Researcher: The target is a death-on-curing family toxin from a type II toxin-antitoxin system of Eubacteriales: MINLTLEEVLLLHEKLLNITDGLAGTRDLGLLESALYGVLQGFGNEEAYPTPEQRAARLAFSITQNHPFLDGNKRTAMLVMLMTLRLNQVQIRYSQQELIRLGFSVADGSLGYEGILNWINHHKLQGSDG

The starting antibody Fv, numbered sequentially along each chain, is: VH: EVQLVESGGGLIQPGGSLRLSCAASGLTISDGDMSWVRQAPGKGLEWVSVILSYGSTHYADSVKGRFTISRDNSKNTLYLQMNSLRAEDTAVYYCARLEGDDDSWGQGTLVTVSS VL: DIQMTQSPSSLSASVGDRVTITCQASQDNDNNLNWYQQKPGKAPKLLIYDTNNLQTGVPSRFSGSGSGTDFTFTISSLQPEDIATYYCQQGGPDSDTFGQGTRLEIK

Backbone model:
């Protein structure tokens, strides 16, 4: 399982904000660390989030809810989710419009971790699932 | 191949109700967002409603409170319940998957609201 | 709801001409703007998605550009089969707004 590091997430956030003219920077670095290390939780040999889909969904939820950045928390959360899936060979298909709607639904609280996980699983490529 | 087939259109009096259906094959309607788009005769396209893959719904202001989008995943079918119909609702109604690199549209069903 | 202003409402051009259609949105929505072609009696067909991505099977003479609220659709060399009405469409968190359309004719 390939996981994004703290430094990689910070870099993704900075690149995202430079493109969109937002304010880069962290509001609380500890909240970002909590989100990233939270996907590694487990008891003994049992991981809480053992699949890339589960980790990606948990990261999207936690970064959005923990609000660790000054700006771009929703968009960074979505980018981290997509990169986690890609790094672990999970192919999904979605429109930019669907991704925008997903990000807003997570940010306004109407969609939680389980909803994000279901969204990922429903957007896997049909040919790859085959 | 993807096919979307609308049905349930027809002639109705103002204030009446109709339910449109859209049967899908070649795609699973719950795997993405599904939309209704309408086109009045000789006029442009007007978005009506969307149901998101996770069940949330949104409506154009012109139909909010009168129309309800829904789906039956076991039948792979999208619905539009239209209540309190008005003359300005007269249009061809399209069922669509508005995905970036693979849009799918039905051929439409005509709804005519006339006294 | 997002408001879309598409210009011009109709356009007449000769085969081989460069054709340009513009679309202005009332809100910036992350370049989530698409271009559709509709021929009489047919359902709309997606040509360009997310501002500048050409749909599979669409000829390379079609292109899109723009950012923010201002977008442009271009046919580099007009062909007879390009007679249609063209629509821009922008998605938002809670809507999928279309422009009013541009009717394209050949002289």
């Amino acid at each position: 399982m390939i996981n994004l590091t703290l430094e990689e997430v910070l870099l993704l956030h900075e690149k995202l904000l430079n493109i969109t003219d937002g304010l880069a920077g962290t509001r609380d670095l500890g909240l970002l660390e909590s989100a990233l290390y939270g996907v590694l939780q487990g008891f003994g040999n049992e991981e809480a989030y053992p699949t890339p889909e589960q980790r990606a969904a948990r990261l999207a939820f936690s970064i959005t809810q923990n609000h660790p950045f000054l700006d771009g928390n929703k968009r960074t959360a979505m980018l981290v989710m997509l990169m986690t899936l890609r790094l672990n060979q999970v192919q999904i298909r979605y429109s930019q419009q669907e991704l925008i709607r997903l990000g807003f639904s997570v940010a306004d609280g109407s969609l939680g971790y389980e909803g994000i996980l279901n969204w990922i699983n429903h957007h896997k490529l049909q040919g790859s699932d085959g | 191949e993807v096919q979307l087939v609308e049905s349930g259109g027809g002639l109705i009096q103002p204030g009446g109700s109709l339910r449109l259906s859209c049967a899908a094959s070649g795609l699973t309607i719950s795997d993405g967002d599904m939309s209704w788009v309408r086109q009045a005769p000789g006029k442009g396209l007007e978005w009506v409603s969307v149901i998101l893959s996770y069940g949330s719904t949104h409506y154009a202001d012109s139909v909010k409170g009168r129309f309800t989008i829904s789906r039956d995943n076991s039948k792979n079918t999208l619905y539009l319940q239209m209540n309190s119909l008005r003359a300005e609702d007269t249009a061809v109604y399209y069922c669509a998957r508005l995905e970036g690199d693979d849009d799918s549209w039905g051929q439409g069903t005509l709804v005519t609201v006339s006294s | 709801d997002i408001q879309m202003t598409q210009s011009p409402s109709s356009l007449s051009a000769s085969v081989g001409d460069r054709v340009t259609i513009t679309c202005q949105a009332s809100q910036d929505n992350d370049n989530n703007l698409n271009w559709y072609q509709q021929k009489p009696g047919k359902a709309p067909k997606l040509l360009i998605y997310d501002t500048n991505n050409l749909q599979t099977g669409v000829p390379s003479r079609f292109s899109g550009s723009g950012s923010g609220t201002d977008f442009t659709f271009t046919i580099s060399s007009l062909q007879p089969e390009d007679i249609a009405t063209y629509y821009c469409q922008q998605g938002g968190p809670d809507s999928d707004t279309f422009g009013q359309g541009t009717r394209l004719e050949i002289k």

Modeller: All structures and binding effects here are computed predictions, not measurements.

Researcher: The first mutant pairs heavy-chain T28L with light-chain P93I. The threonine has no lasting target contact, while the proline lies against target F104 and hydrogen-bonds to target R101 through its backbone. What would you anticipate?

Modeller: A predicted decline, so the parent stays. The mutant has no reliable pose. Proline may hold CDR-L3 in shape, but either swap could be responsible.

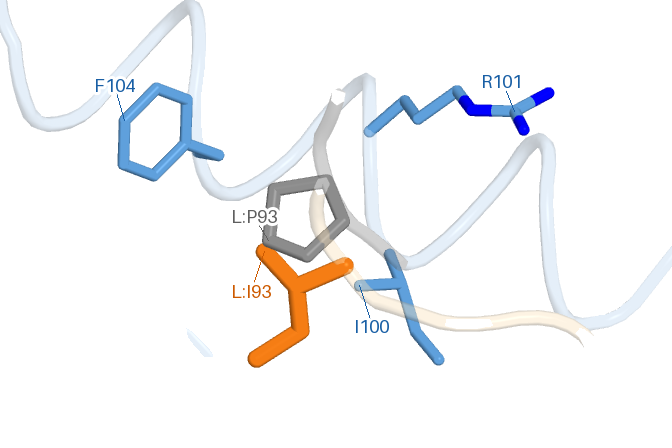
Light-chain P93I near target I100, R101 and F104, with the old side chain gray, the new one orange and the target blue. Dashes in these pictures mark polar contacts in a single prediction; the text counts only contacts that most of the models share.

Researcher: Take heavy-chain H58Y with G100Y. The histidine makes no steady contact, and the glycine, in CDR-H3, only grazes target S95. Which is predicted to bind more tightly, mutant or parent?

Modeller: The mutant, which becomes the parent. Heavy-chain Y100 rests against target Y94, while Y58 stays unengaged. Light-chain hydrogen bonds to target Q97 and R101 also rearrange. Added aromatic contact is a plausible reason, though this pair alone cannot assign credit.

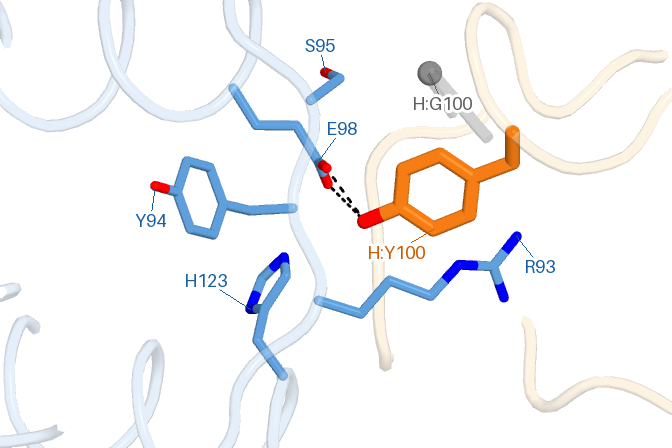
Heavy-chain G100Y, overlaid near target R93, Y94, S95 and E98.

Researcher: In CDR-H2, heavy-chain Y54 contacts target S105, L111 and W119, and hydrogen-bonds to S105 and the R101 backbone. Which way does binding move with Y54D?

Modeller: Sharply downward in the prediction, so tyrosine stays. No trustworthy pose emerges. A short, charged aspartate probably cannot cover that largely hydrophobic patch, and is costly to strip of water.

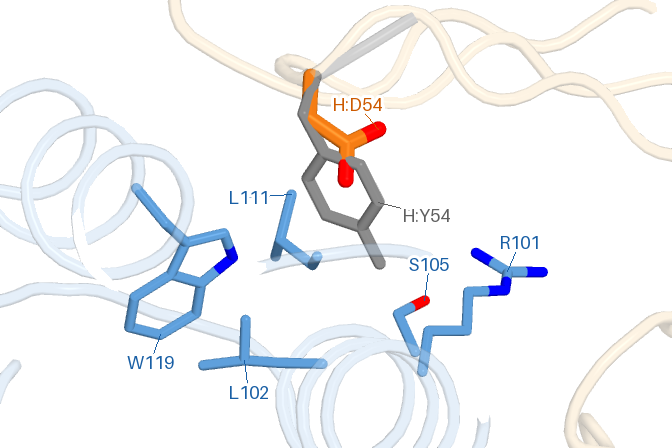
Heavy-chain Y54D, overlaid near target R101, S105, L111 and W119.

Researcher: What would you expect from heavy-chain Y54F, which keeps the ring on that patch but removes the hydroxyl?

Modeller: A predicted improvement, and it is carried forward. Both hydrogen bonds go, but phenylalanine keeps target S105, L111 and W119 and adds L102. The site seems to value a nonpolar ring above those bonds.

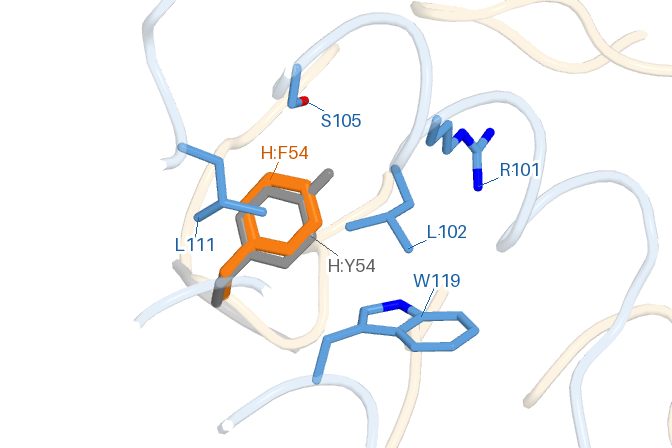
Heavy-chain Y54F among target R101, L102, S105, L111 and W119.

Researcher: Heavy-chain D101, in CDR-H3, now only brushes target R93. How does D101Y compare with the parent?

Modeller: The mutant is predicted to bind more tightly and becomes the parent. Tyrosine lies against target R93 and E98 and hydrogen-bonds to E98. Light-chain D50 and G91 gain hydrogen bonds to target Q96 and Q97, while heavy-chain D33 and E99 lose some contacts. The ring probably bridges two residues that aspartate could not span.

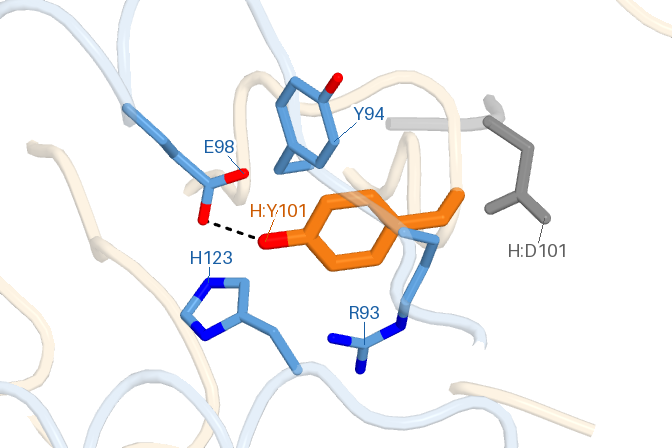
Heavy-chain D101Y, overlaid near target R93, Y94, E98 and H123.

Researcher: Light-chain D94, in CDR-L3, just reaches target F104. Does D94E shift binding in either direction?

Modeller: No real shift is predicted, and aspartate stays. The longer glutamate makes fuller contact with target F104, but an acid presumably gains little beside a nonpolar ring.

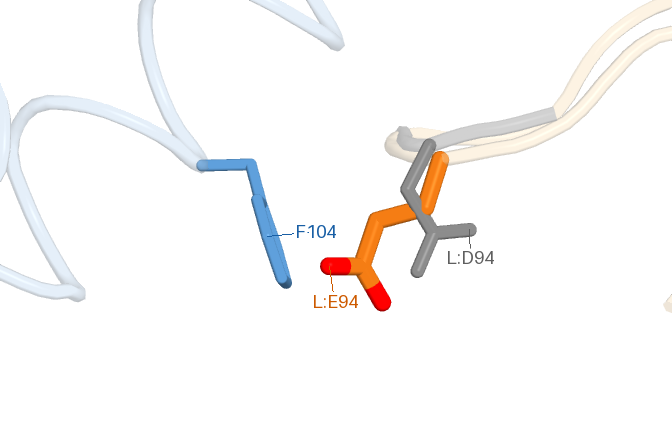
Light-chain D94E beside target F104.

Researcher: Heavy-chain Y101 spans target R93 and E98. What do you anticipate for Y101E?

Modeller: A large predicted decline, so the parent stays. Glutamate forms a salt bridge with target R93 but loses E98, and the light-chain D50 and G91 hydrogen bonds disappear. One exposed charge pair apparently cannot replace the ring, especially with acidic target E98 nearby.

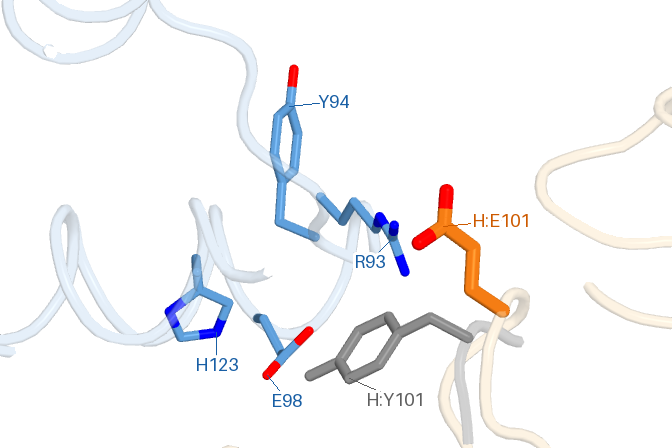
Heavy-chain Y101E near target R93, Y94, E98 and H123.

Researcher: Heavy-chain Y101K puts a positive charge where the ring meets that same pair. Is the mutant or the parent favored?

Modeller: The parent, by a wide predicted margin. Lysine only skims target R93, E98, H122 and H123, and new contacts between heavy-chain Y100 and target R93 do not compensate. With both charges faring poorly, the position seems to need tyrosine's broad surface and perhaps its hydroxyl.

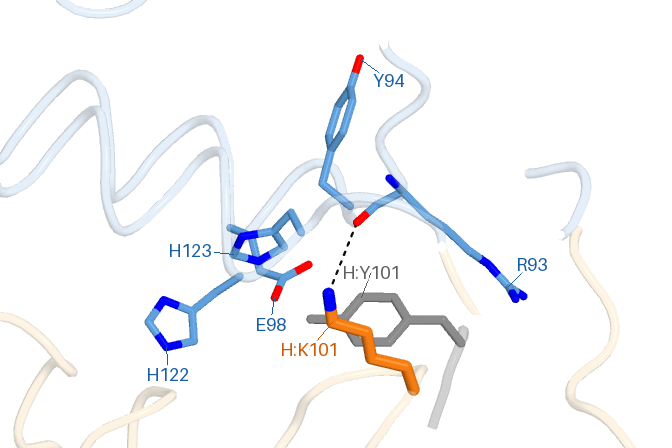
Heavy-chain Y101K near target R93, E98, H122 and H123.

Researcher: Heavy-chain Y100 now covers target Y94 and S95 and hydrogen-bonds to the Y94 backbone. Which way does the reversion Y100G go?

Modeller: Predicted binding falls, and tyrosine is kept. Glycine hardly reaches target S95, although heavy-chain Y101 picks up contact with target Y94. This isolates one of the earlier paired swaps and suggests that heavy-chain Y100 contributes in its own right.

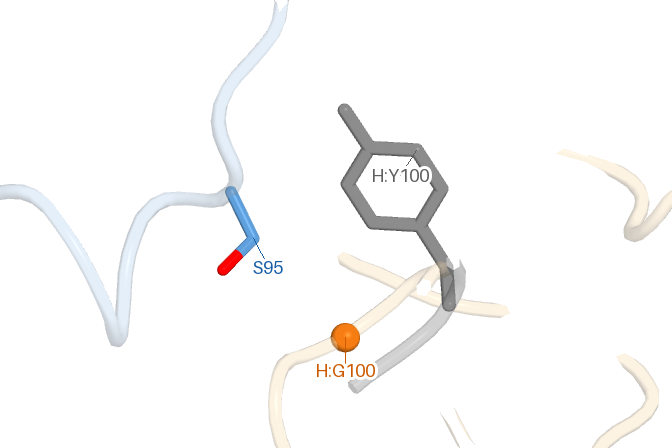
Heavy-chain Y100G, overlaid beside target S95.

Researcher: Light-chain P93 sits against target I100 and F104 in this parent. What would you expect from P93T?

Modeller: A predicted decline, so proline remains. Threonine keeps target F104 but loses I100, and light-chain D50 loses its bond to the target Q96 backbone. Proline's rigid, nonpolar ring probably fits this hydrophobic pair and steadies the loop.

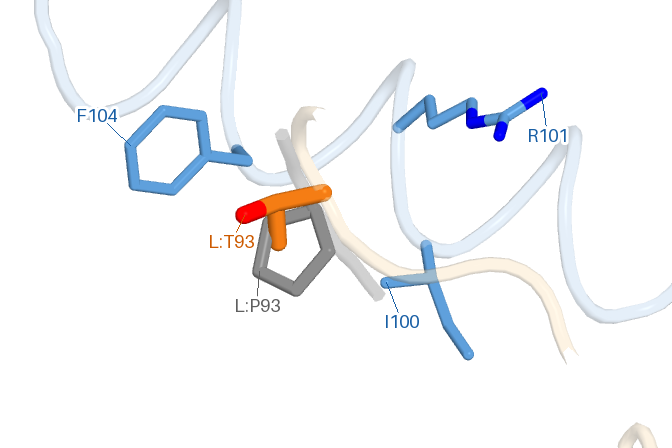
Light-chain P93T near target I100, R101 and F104.

Researcher: Heavy-chain Y100R replaces the ring at target Y94 and S95 with a long, charged side chain. Which binds more tightly?

Modeller: The parent, by far, in the prediction. Arginine finds no lasting contact, and heavy-chain Y101 no longer rests on target E98. Length evidently does not substitute for the ring, and repulsion from target R93 might explain a larger drop than with glycine.

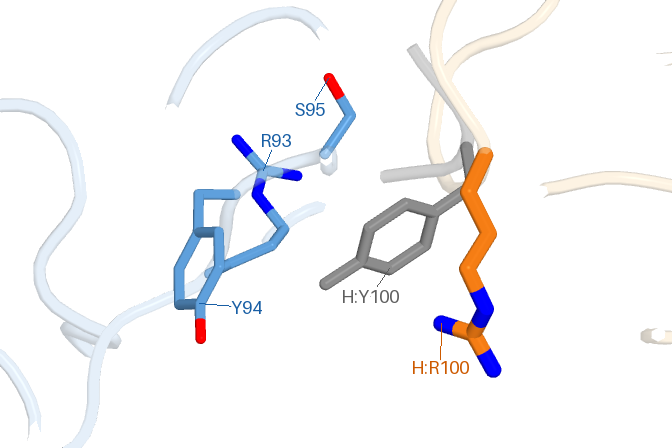
Heavy-chain Y100R near target R93, Y94 and S95.

Researcher: In CDR-H1, heavy-chain D31 hydrogen-bonds to target H122. Does D31E move binding up or down?

Modeller: Neither, as modelled, and the parent stays. Glutamate trades the hydrogen bond for simple contact with target H122, suggesting that this particular bond is dispensable.

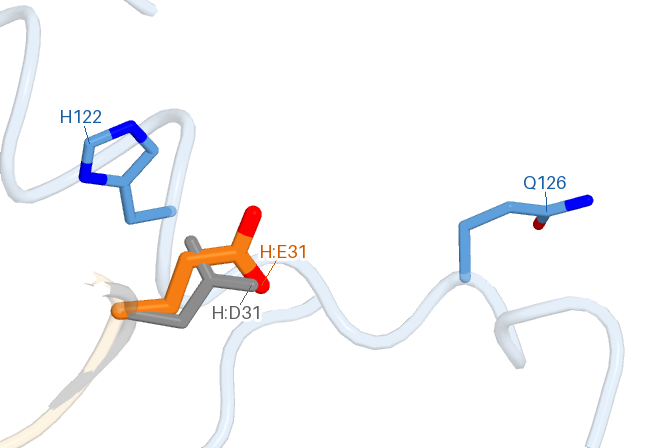
Heavy-chain D31E near target H122 and Q126.

Researcher: Now heavy-chain S53D with D103N. The serine lightly touches target W119 and H123, and the aspartate has no steady partner. What do you anticipate?

Modeller: Essentially no predicted change, so neither is kept. Heavy-chain D53 hydrogen-bonds to target H123 but sits near the like charge of target E98, and heavy-chain N103 remains unengaged. Two hydrogen bonds elsewhere are lost, so gains and losses may cancel.

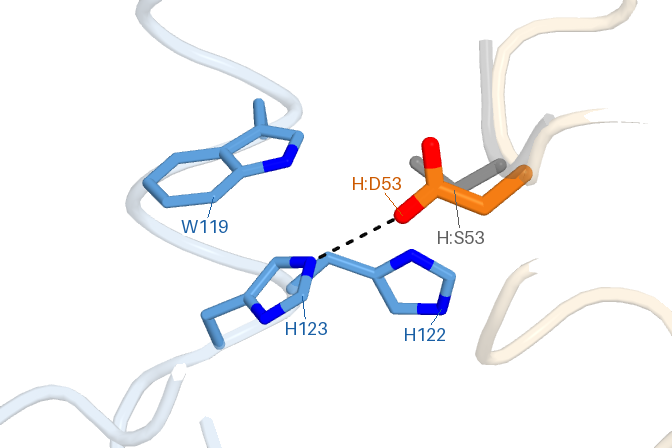
Heavy-chain S53D near target W119, H122 and H123.

Researcher: Heavy-chain F54 lies among target L102, S105, L111 and W119. How does F54L compare with the parent?

Modeller: The parent is predicted to bind much more tightly and stays. Leucine keeps target L111 and W119 and reaches G115, but loses L102 and S105. Hydrophobicity alone seems insufficient, and a flat aromatic ring probably fills the site better.

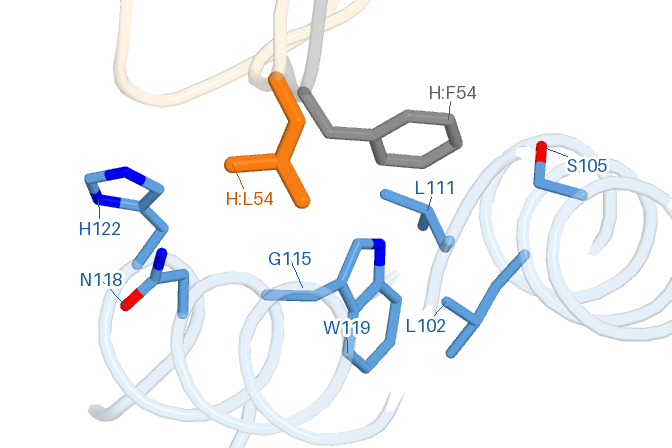
Heavy-chain F54L among target L102, S105, L111, G115 and W119.

Researcher: Consider heavy-chain L52R with Y101L. The CDR-H2 leucine leans on target R101, and the tyrosine on target R93 and E98. Which direction does binding take?

Modeller: Steeply downward in the prediction, leaving the parent in place. The pose is too uncertain to read. The new arginine could repel target R101, and leucine lacks tyrosine's ring and hydroxyl, but the two effects cannot be separated.

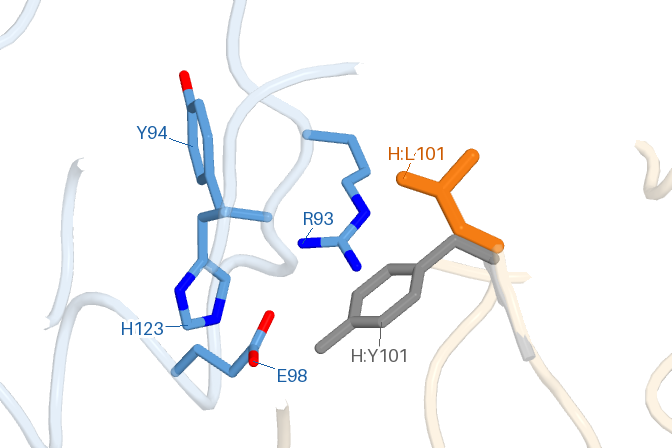
Heavy-chain Y101L, overlaid near target R93, Y94, E98 and H123.

Researcher: Heavy-chain Y100G with Y101E changes both rings that meet target R93, Y94, S95 and E98. What would you expect?

Modeller: A large predicted decline, and the parent stays. Neither new residue holds a target contact. Heavy-chain D102 gains a salt bridge with target R93, but several light-chain contacts go. As with the single swaps, losing the rings appears to loosen the interface beyond CDR-H3.

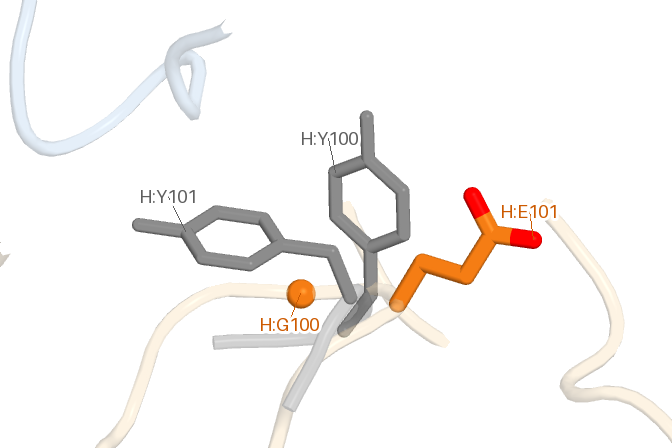
Heavy-chain Y100G and Y101E in overlay, with no target residue close enough to draw.

Researcher: Which design comes out best overall?

Modeller: The one carrying heavy-chain Y54F, H58Y, G100Y and D101Y. It is predicted to bind far better than the start, with moderate confidence in the interface: VH: EVQLVESGGGLIQPGGSLRLSCAASGLTISDGDMSWVRQAPGKGLEWVSVILSFGSTYYADSVKGRFTISRDNSKNTLYLQMNSLRAEDTAVYYCARLEYYDDSWGQGTLVTVSS VL: DIQMTQSPSSLSASVGDRVTITCQASQDNDNNLNWYQQKPGKAPKLLIYDTNNLQTGVPSRFSGSGSGTDFTFTISSLQPEDIATYYCQQGGPDSDTFGQGTRLEIK

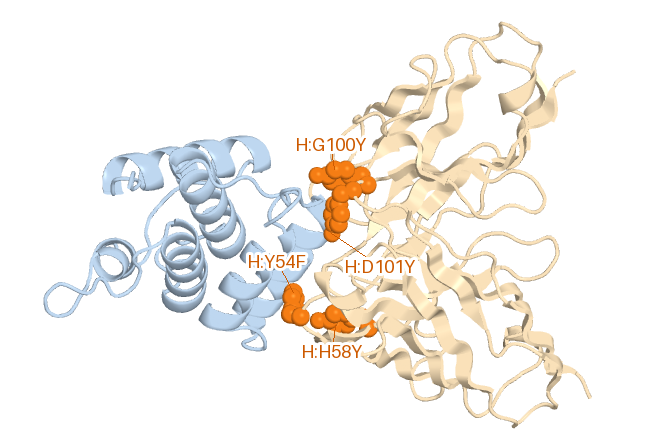
The final complex, with the target pale blue, the binder pale orange and the changed side chains as orange spheres.

Researcher: What does this target want from a binder?

Modeller: The predictions favor three heavy-chain aromatics: phenylalanine at 54 against target L102, S105, L111 and W119, tyrosine at 100 against target Y94 and S95, and tyrosine at 101 across target R93 and E98. They also favor light-chain proline at 93 against target I100 and F104. Heavy-chain Y58 comes along without evidence of its own benefit.

In the final model, heavy-chain D33 and light-chain D96 form salt bridges with target R101, and the light chain hydrogen-bonds to target Q96 and Q97, though no swap tests those bonds directly. Heavy-chain 31 and light-chain 94 tolerate either acid.

The predictions argue against putting a charge in place of any of the three rings, even when it offers a salt bridge, and against shrinking them to leucine at heavy-chain 54 or glycine at heavy-chain 100.